The surface this binder covers is built from helices. Its target, a bacterial HTH arsR-type domain-containing protein, presents a long run of aromatic and leucine side chains with charged residues along the edges, and the binder also reaches a patch near the target's N-terminus.

Target sequence: MIEQHALQMNSVFHALGDATRRQMLRDLAGGERTVSELAGPFSISLAAASKHIKVLEGAGMIRREVRGRTHHCRLEPAPLASAHEWLGFYERFWTDRLDALEQLLREEDEKTKP

Starting design, a 94-residue minibinder: SMSERLAEYRLELDQNIFAAIVELGPDASYEEVAAGAERRGVDVEELKRALGEEALRQLISFKQKMYRPFRAAGLSKEEALDLMLDIAEALMRQ

A model of the two together, with the target as the first chain:
Amino acid sequence: MIEQHALQMNSVFHALGDATRRQMLRDLAGGERTVSELAGPFSISLAAASKHIKVLEGAGMIRREVRGRTHHCRLEPAPLASAHEWLGFYERFWTDRLDALEQLLREEDEKTKP
Amino acid sequence: SMSERLAEYRLELDQNIFAAIVELGPDASYEEVAAGAERRGVDVEELKRALGEEALRQLISFKQKMYRPFRAAGLSKEEALDLMLDIAEALMRQ
């Protein structure tokens, strides 16, 4: 049986499939941005940037707020926090084993010394 | 620094294992994925010695579980690979 949480994350994973959208999310992690500010770092039209932003908004990953004539975007952390929890086993895997990996690399250094 | 070496090693390892998984599919056996990683330059026996075989099996299994829903969401192989690598890098920065 397909796990219900994986199905709920489908739109998030689709939204994350594009490298431009991933960078937009990283930029928003640094603070709220206007639509123009989000588009500015990329060599894309404002219309193309707006389409990316609509995909992020539709996946619930950003919130848009209208202030006068300007649209401000901010990160919605809940979908990313859910994705991060899903990845928690991966993160703990390496955290528990960093010492072993470090020892492996130190042994390799000793093998290559003259 | 050792911290930089660890990050570089983990990213290169992830690149080669994820690429093997993308090539072979999310349902490939551990043995098939390990062989694919070896063809890409991963010293699997060294990893088994350092981490243990069961840990390496769990790592590969989890990477396959990461890949499967990305394809189900409609990502291409290239898009899924790019995403998995971005996630791996982001997790290291924490």
């Amino acid at each position: 049986m397909i796990e219900q949480h994986a199905l709920q994350m489908n739109s998030v994973f689709h939204a994350l499939g594009d490298a431009t959208r991933r960078q937009m999310l990283r930029d928003l992690a640094g603070g709220e941005r206007t639509v123009s500010e989000l588009a500015g770092p990329f060599s894309i039209s404002l219309a193309a940037a707006s389409k990316h932003i609509k995909v992020l908004e539709g996946a619930g990953m950003i919130r848009r707020e209208v202030r006068g004539r300007t649209h401000h975007c901010r990160l919605e952390p809940a979908p990313l926090a859910s994705a991060h929890e899903w990845l928690g086993f991966y993160e703990r895997f390496w955290t528990d084993r960093l010492d072993a990996l470090e020892q492996l690399l130190r042994e390799e250094d000793e093998k290559t010394k003259p | 620094s050792m911290s930089e070496r660890l990050a570089e090693y983990r990213l290169e390892l992830d690149q080669n294992i994820f690429a093997a998984i993308v090539e072979l599919g999310p349902d490939a056996s551990y043995e098939e994925v390990a062989a694919g990683a070896e063809r890409r330059g991963v010293d699997v026996e060294e990893l088994k010695r350092a981490l243990g075989e069961e840990a390496l099996r769990q790592l590969i299994s989890f990477k396959q579980k990461m890949y499967r829903p990305f394809r189900a969401a409609g990502l291409s192989k290239e898009e899924a690979l790019d995403l998995m690598l971005d996630i791996a890098e982001a997790l290291m920065r924490q």

All the structures and outcomes here are model predictions, not laboratory measurements. Changes are always to the binder, and each trial is compared with the current lead, initially the starting design.

Is A50I+L83E predicted to make a stronger binder?

Result: No, far weaker. In the lead, A50 in helix 4 rests on target L104, and L83 in helix 6 lies against target L16 and R22. The variant finds no reliable binding position. Isoleucine may crowd the first site, or glutamate may suit the leucine at the second poorly.

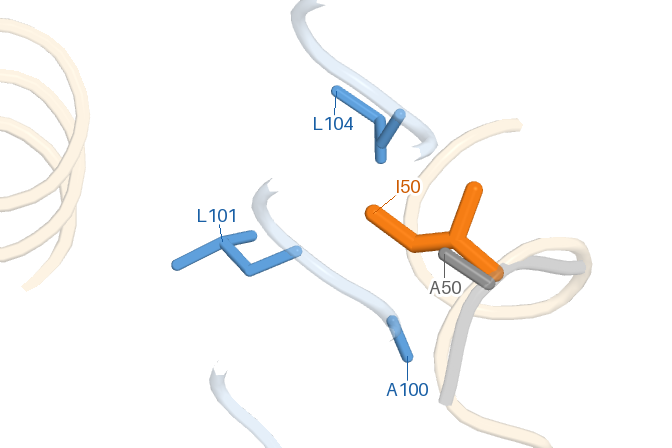
A50I overlaid on the lead's pose, with the old side chain gray, the new one orange, and target A100, L101 and L104 blue. Dashes in these pictures mark polar contacts in a single prediction; the description keeps to bonds found in a majority of the models.

Should E79D+Q94H count as a predicted downgrade?

Result: Yes, a downgrade. The shorter D79 settles against target G17, while the binder's last residue goes from grazing target H84 to grazing E91. Elsewhere, binder L83 and D86 lose their packing against target R22, which may matter more.

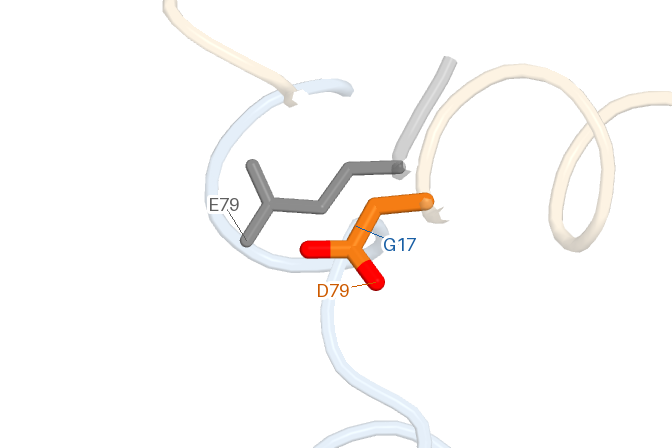
E79D beside target G17.

Which tag does the prediction give D14V+L83Q: better, worse or tie?

Result: Worse, by a wide margin. Valine cannot make the hydrogen bond from D14 in helix 2 to target Y90, and glutamine brings a polar group to target L16. Either could explain why the model cannot place this variant with confidence.

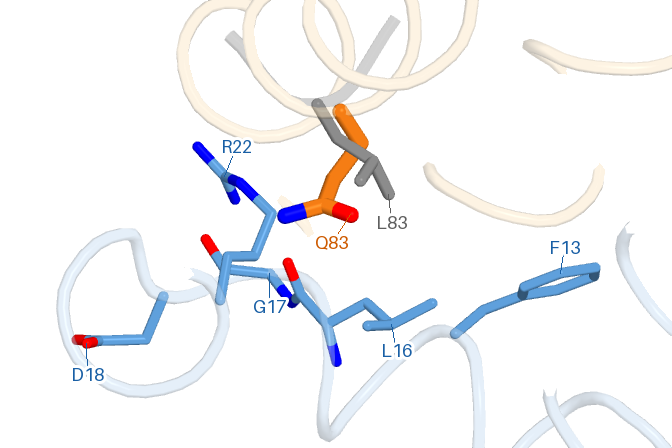
L83Q overlaid on the lead's pose, near target L16 and R22.

Is complex formation predicted to be favored or disfavored by A55D+K63R+Q94L?

Result: Disfavored. D55 in helix 5 turns packing against target R97 into a salt bridge, and L94 gains contact with target H84. But R63 loses the lysine's hydrogen bond to target Y90. A new salt bridge does not guarantee a better design.

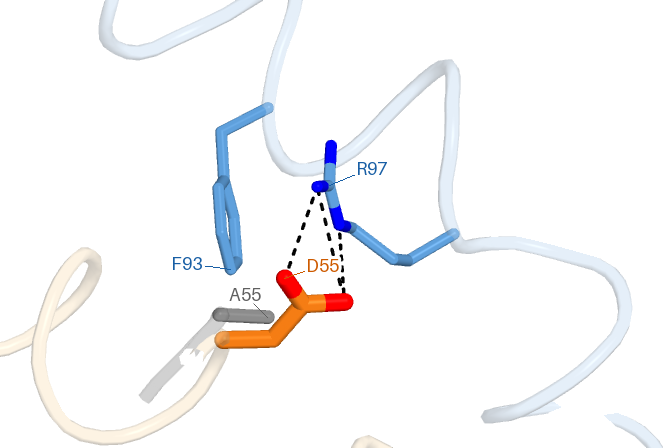
A55D with target F93 and R97.

Is F62S+D86Q expected to bind worse?

Result: Yes, much worse. The changes remove a helix 5 ring that lies against target L87, F89 and Y90, and a helix 6 charge that pairs with target R22 and R26. No dependable complex emerges, and the two effects cannot be separated.

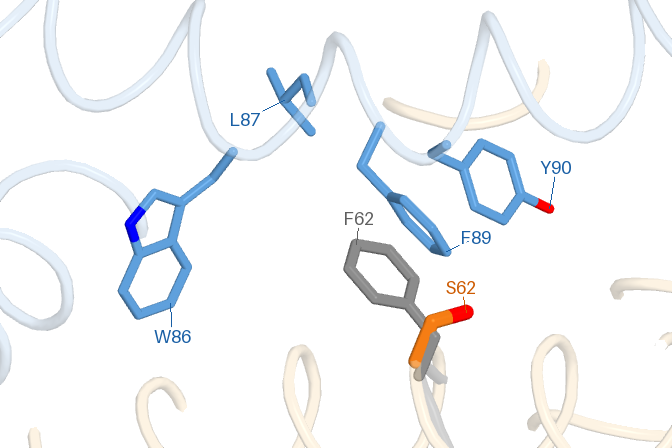
F62S with target W86, L87, F89 and Y90.

Would M2E+E12A+N16H hurt how the binder sticks?

Result: Yes, it is predicted to hurt. M2 in helix 1 rests on target E102, L105 and R106, whereas glutamate gives this up and sits near the like charge of E102. Repulsion is a plausible cause, since binder positions 12 and 16 make no lasting contact before or after.

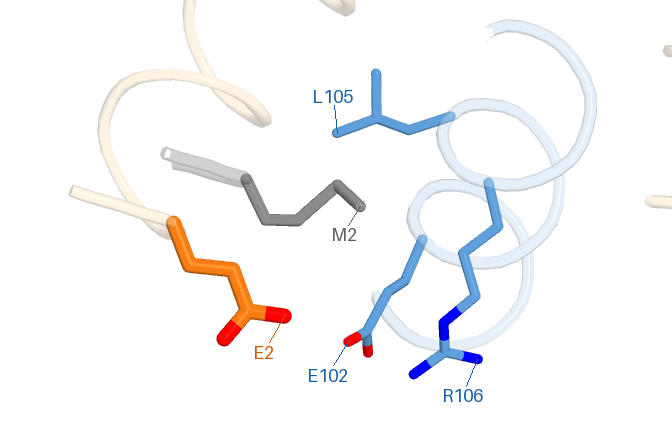
M2E with target E102, L105 and R106.

Does L6V+L75M give a stronger binder in the model?

Result: No, a far weaker one. In the lead, L6 in helix 1 meets target L101, E102 and L105, and the loop residue L75 covers target H14 and G17. The variant has no trustworthy pose. Valine is shorter and less suited to helices, which may contribute.

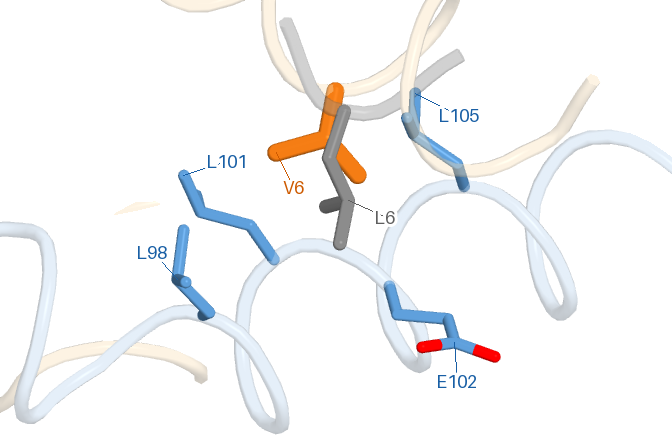
L6V overlaid on the lead's pose, near target L101, E102 and L105.

Would P69M+L91F be a downgrade, going by the prediction?

Result: No, a large upgrade, and it becomes the current lead. M69 in helix 5 keeps the proline's contacts with target F13 and W86 and reaches M9 as well. F91 in helix 6 spreads from target Y90 onto H84, L87 and E91. Both larger side chains probably fill hydrophobic space, and removing proline may steady the helix, but neither change is tested alone.

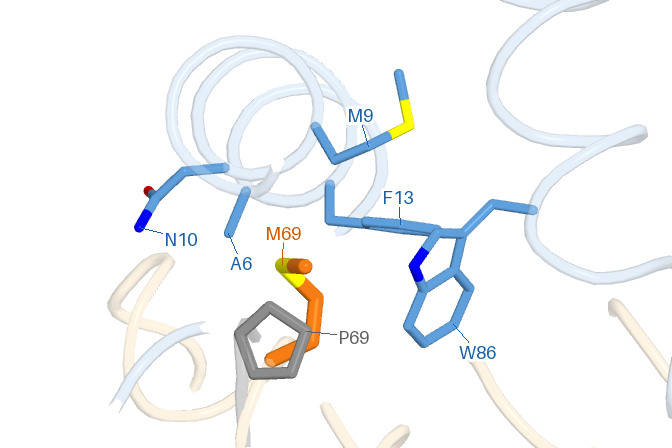
P69M with target M9, F13 and W86.

Is N16H+K77G predicted to be better, worse or a tie?

Result: A tie, so the lead stays. Neither position, in helices 2 and 6, holds a steady contact with the target in either form, which fits the lack of effect.

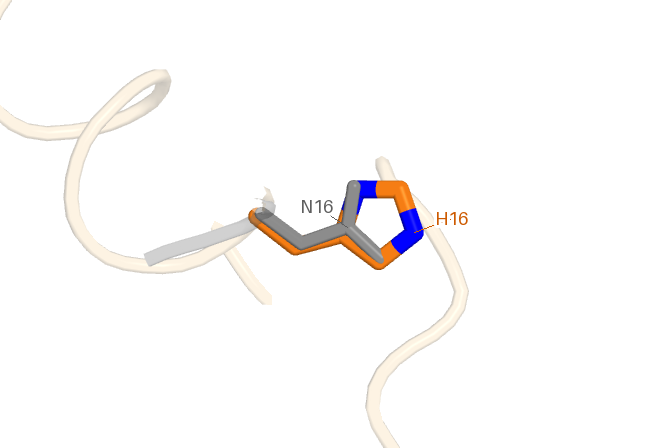
N16H, with no target residue close enough to draw.

Does the model favor or disfavor the complex after E46A+K77G+M84H?

Result: It is favored, and all three changes carry forward. E46 in helix 4 has a salt bridge to target K111 but sits near the negative E108. Alanine removes both interactions, and binder D43 takes up K111. The new H84 just brushes target Y90, and G77 makes no contact. Relief of repulsion may help, though the credit cannot be assigned.

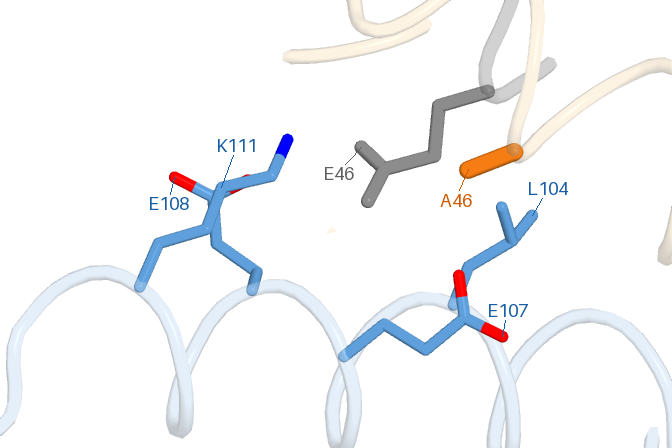
E46A with target L104, E107, E108 and K111.

Is D14A+L83I+F91H going to bind worse, as modeled?

Result: Yes, far worse. A14 loses the aspartate's hydrogen bonds to target Y90 and W94, and the more polar H91 lets go of target H84 and L87. I83 retains the leucine's partners, so the other two changes look the likelier causes.

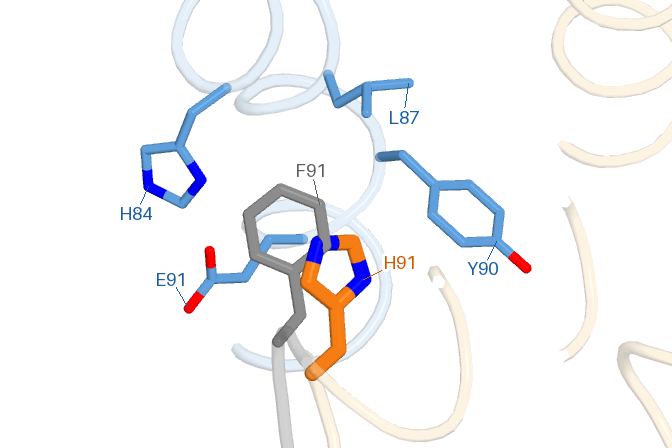
F91H with target H84, L87, Y90 and E91.

Would F62D+L75M weaken the predicted grip?

Result: No, there is likely no real effect, and the lead stays. D62 loses target L87 but still meets F89 and Y90, adding a hydrogen bond to Y90 that involves the backbone. M75 extends from target G17 to F13. Unless the changes offset each other, the ring at 62 is dispensable, which casts suspicion on D86Q and L6V in the earlier pairs.

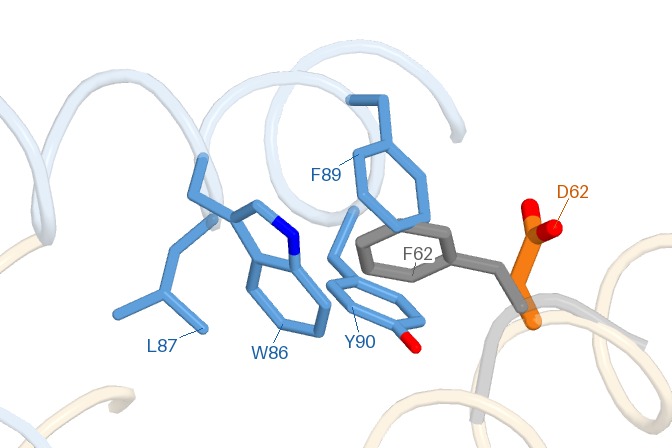
F62D with target W86, L87, F89 and Y90.

Is the Y9R+R10P variant computed to bind more strongly?

Result: Yes, and it takes over as the current lead. R9 trades much of the tyrosine's packing for salt bridges to target E108 and D109. P10 leaves target W94 and lies against L98, L101 and L105. Positive charge appears to suit this acidic stretch, and proline offers a compact nonpolar surface near the start of helix 2, where it is more easily tolerated.

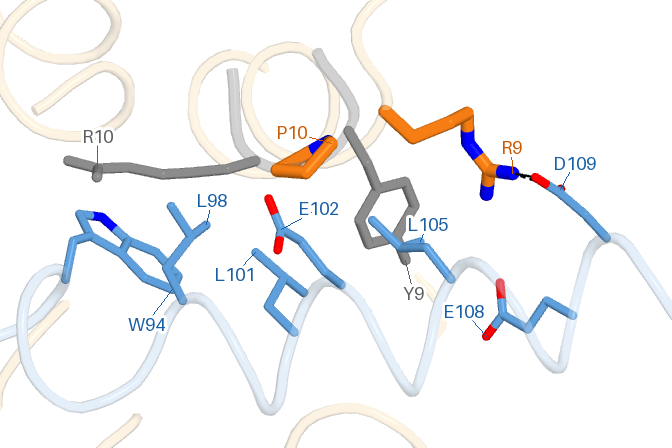
Y9R and R10P with target L98, L101, L105, E108 and D109.

Does the model rate D14N+L51E a downgrade?

Result: Yes, a large one. N14 keeps a hydrogen bond to target W94 but loses Y90. E51 in helix 4 leaves the ring of target F93 and touches R97 without forming a salt bridge. Both losses fall on the aromatic run, which may explain the drop.

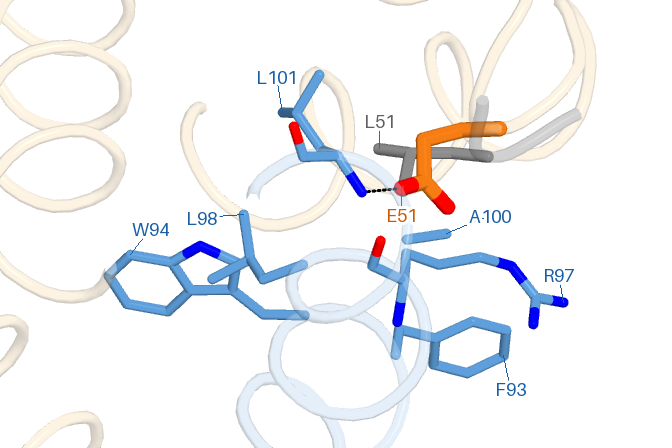
L51E with target F93, W94 and R97.

Better, worse or tie: what is the prediction for F62M+D82N+H84Y?

Result: Much worse. M62 shifts off target W86 and L87 toward F93. In helix 6, N82 loses a salt bridge to target R22, and Y84 loses the hydrogen bond that the lead's histidine now makes to target Y90. Since position 62 tolerated aspartate, these polar losses are the stronger suspects.

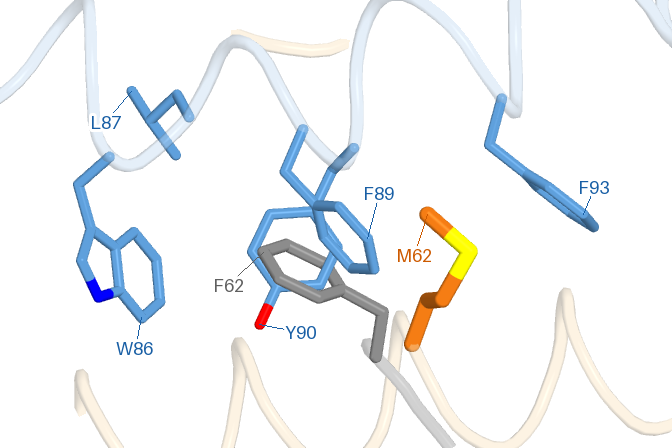
F62M with target W86, L87, F89, Y90 and F93.

Is binding predicted to be favored or disfavored by D14M+F91L?

Result: Disfavored. M14 rests on target W94 but makes neither of the aspartate's hydrogen bonds. Returning to leucine at 91 gains target W94 while giving up H84 and L87. The added packing does not seem to repay these losses.

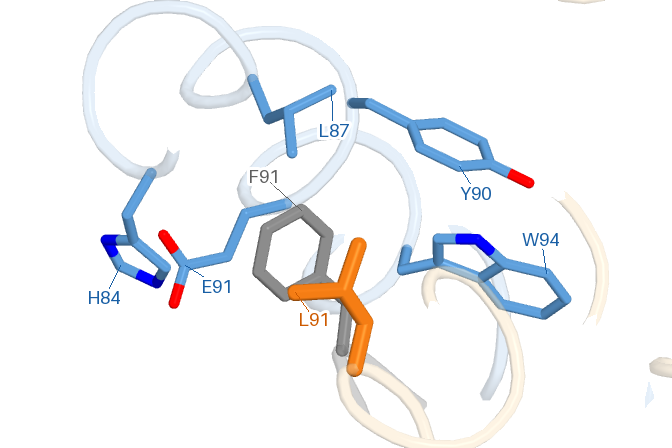
F91L with target H84, L87, Y90, E91 and W94.

Will L59R+E79W bind worse, according to the model?

Result: Yes, far worse. L59 in helix 5 nestles among target Y90, F93 and W94, and arginine keeps only F93. W79, like the glutamate, merely skims target G17. A charge placed in that aromatic cluster is the likelier problem.

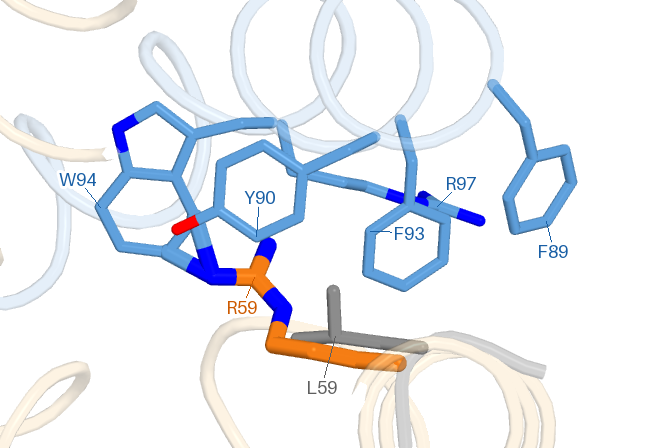
L59R with target Y90, F93 and W94.

The best design overall carries Y9R+R10P+E46A+P69M+K77G+M84H+L91F. It is predicted to bind far better than the starting design, with a confidently modeled interface.

Final design: SMSERLAERPLELDQNIFAAIVELGPDASYEEVAAGAERRGVDVEALKRALGEEALRQLISFKQKMYRMFRAAGLSGEEALDLHLDIAEAFMRQ

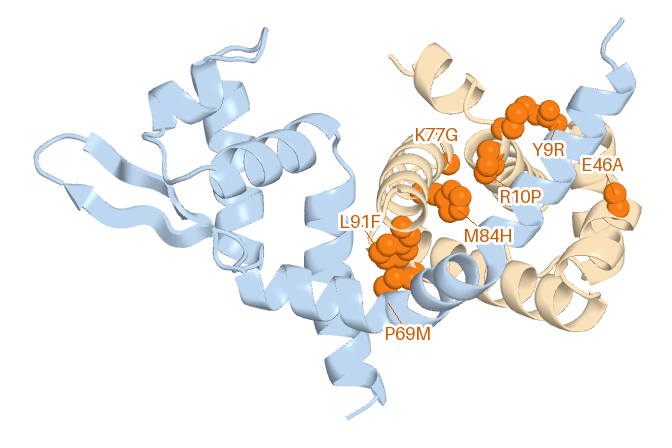
The final complex, with the target pale blue, the binder pale orange and the side chains changed from the start as orange spheres.

So what does this target want? The predictions favor hydrophobic side chains across its middle: binder L51 and L59 at target F93, M69 at F13 and W86, L83 at L16, and a large ring, F91, at L87 and Y90. They also favor hydrogen-bonding partners for the aromatic run, with binder D14 meeting target Y90 and W94, and binder K63 and H84 also meeting Y90.

At the edges, the favored charges are complementary: binder D82 and D86 at the patch formed by target R22 and R26, and binder R9 opposite target E108 and D109. Compact residues at binder positions 10, 46 and 50 fit beside the target's leucines, while 16, 62, 75 and 77 show some tolerance.

The predictions argue against replacing D14, putting charged or polar groups at 51, 59 or 83, neutralizing 82 or 86, and setting acids beside the target's glutamates. Because every trial combines changes, each of these preferences remains an inference.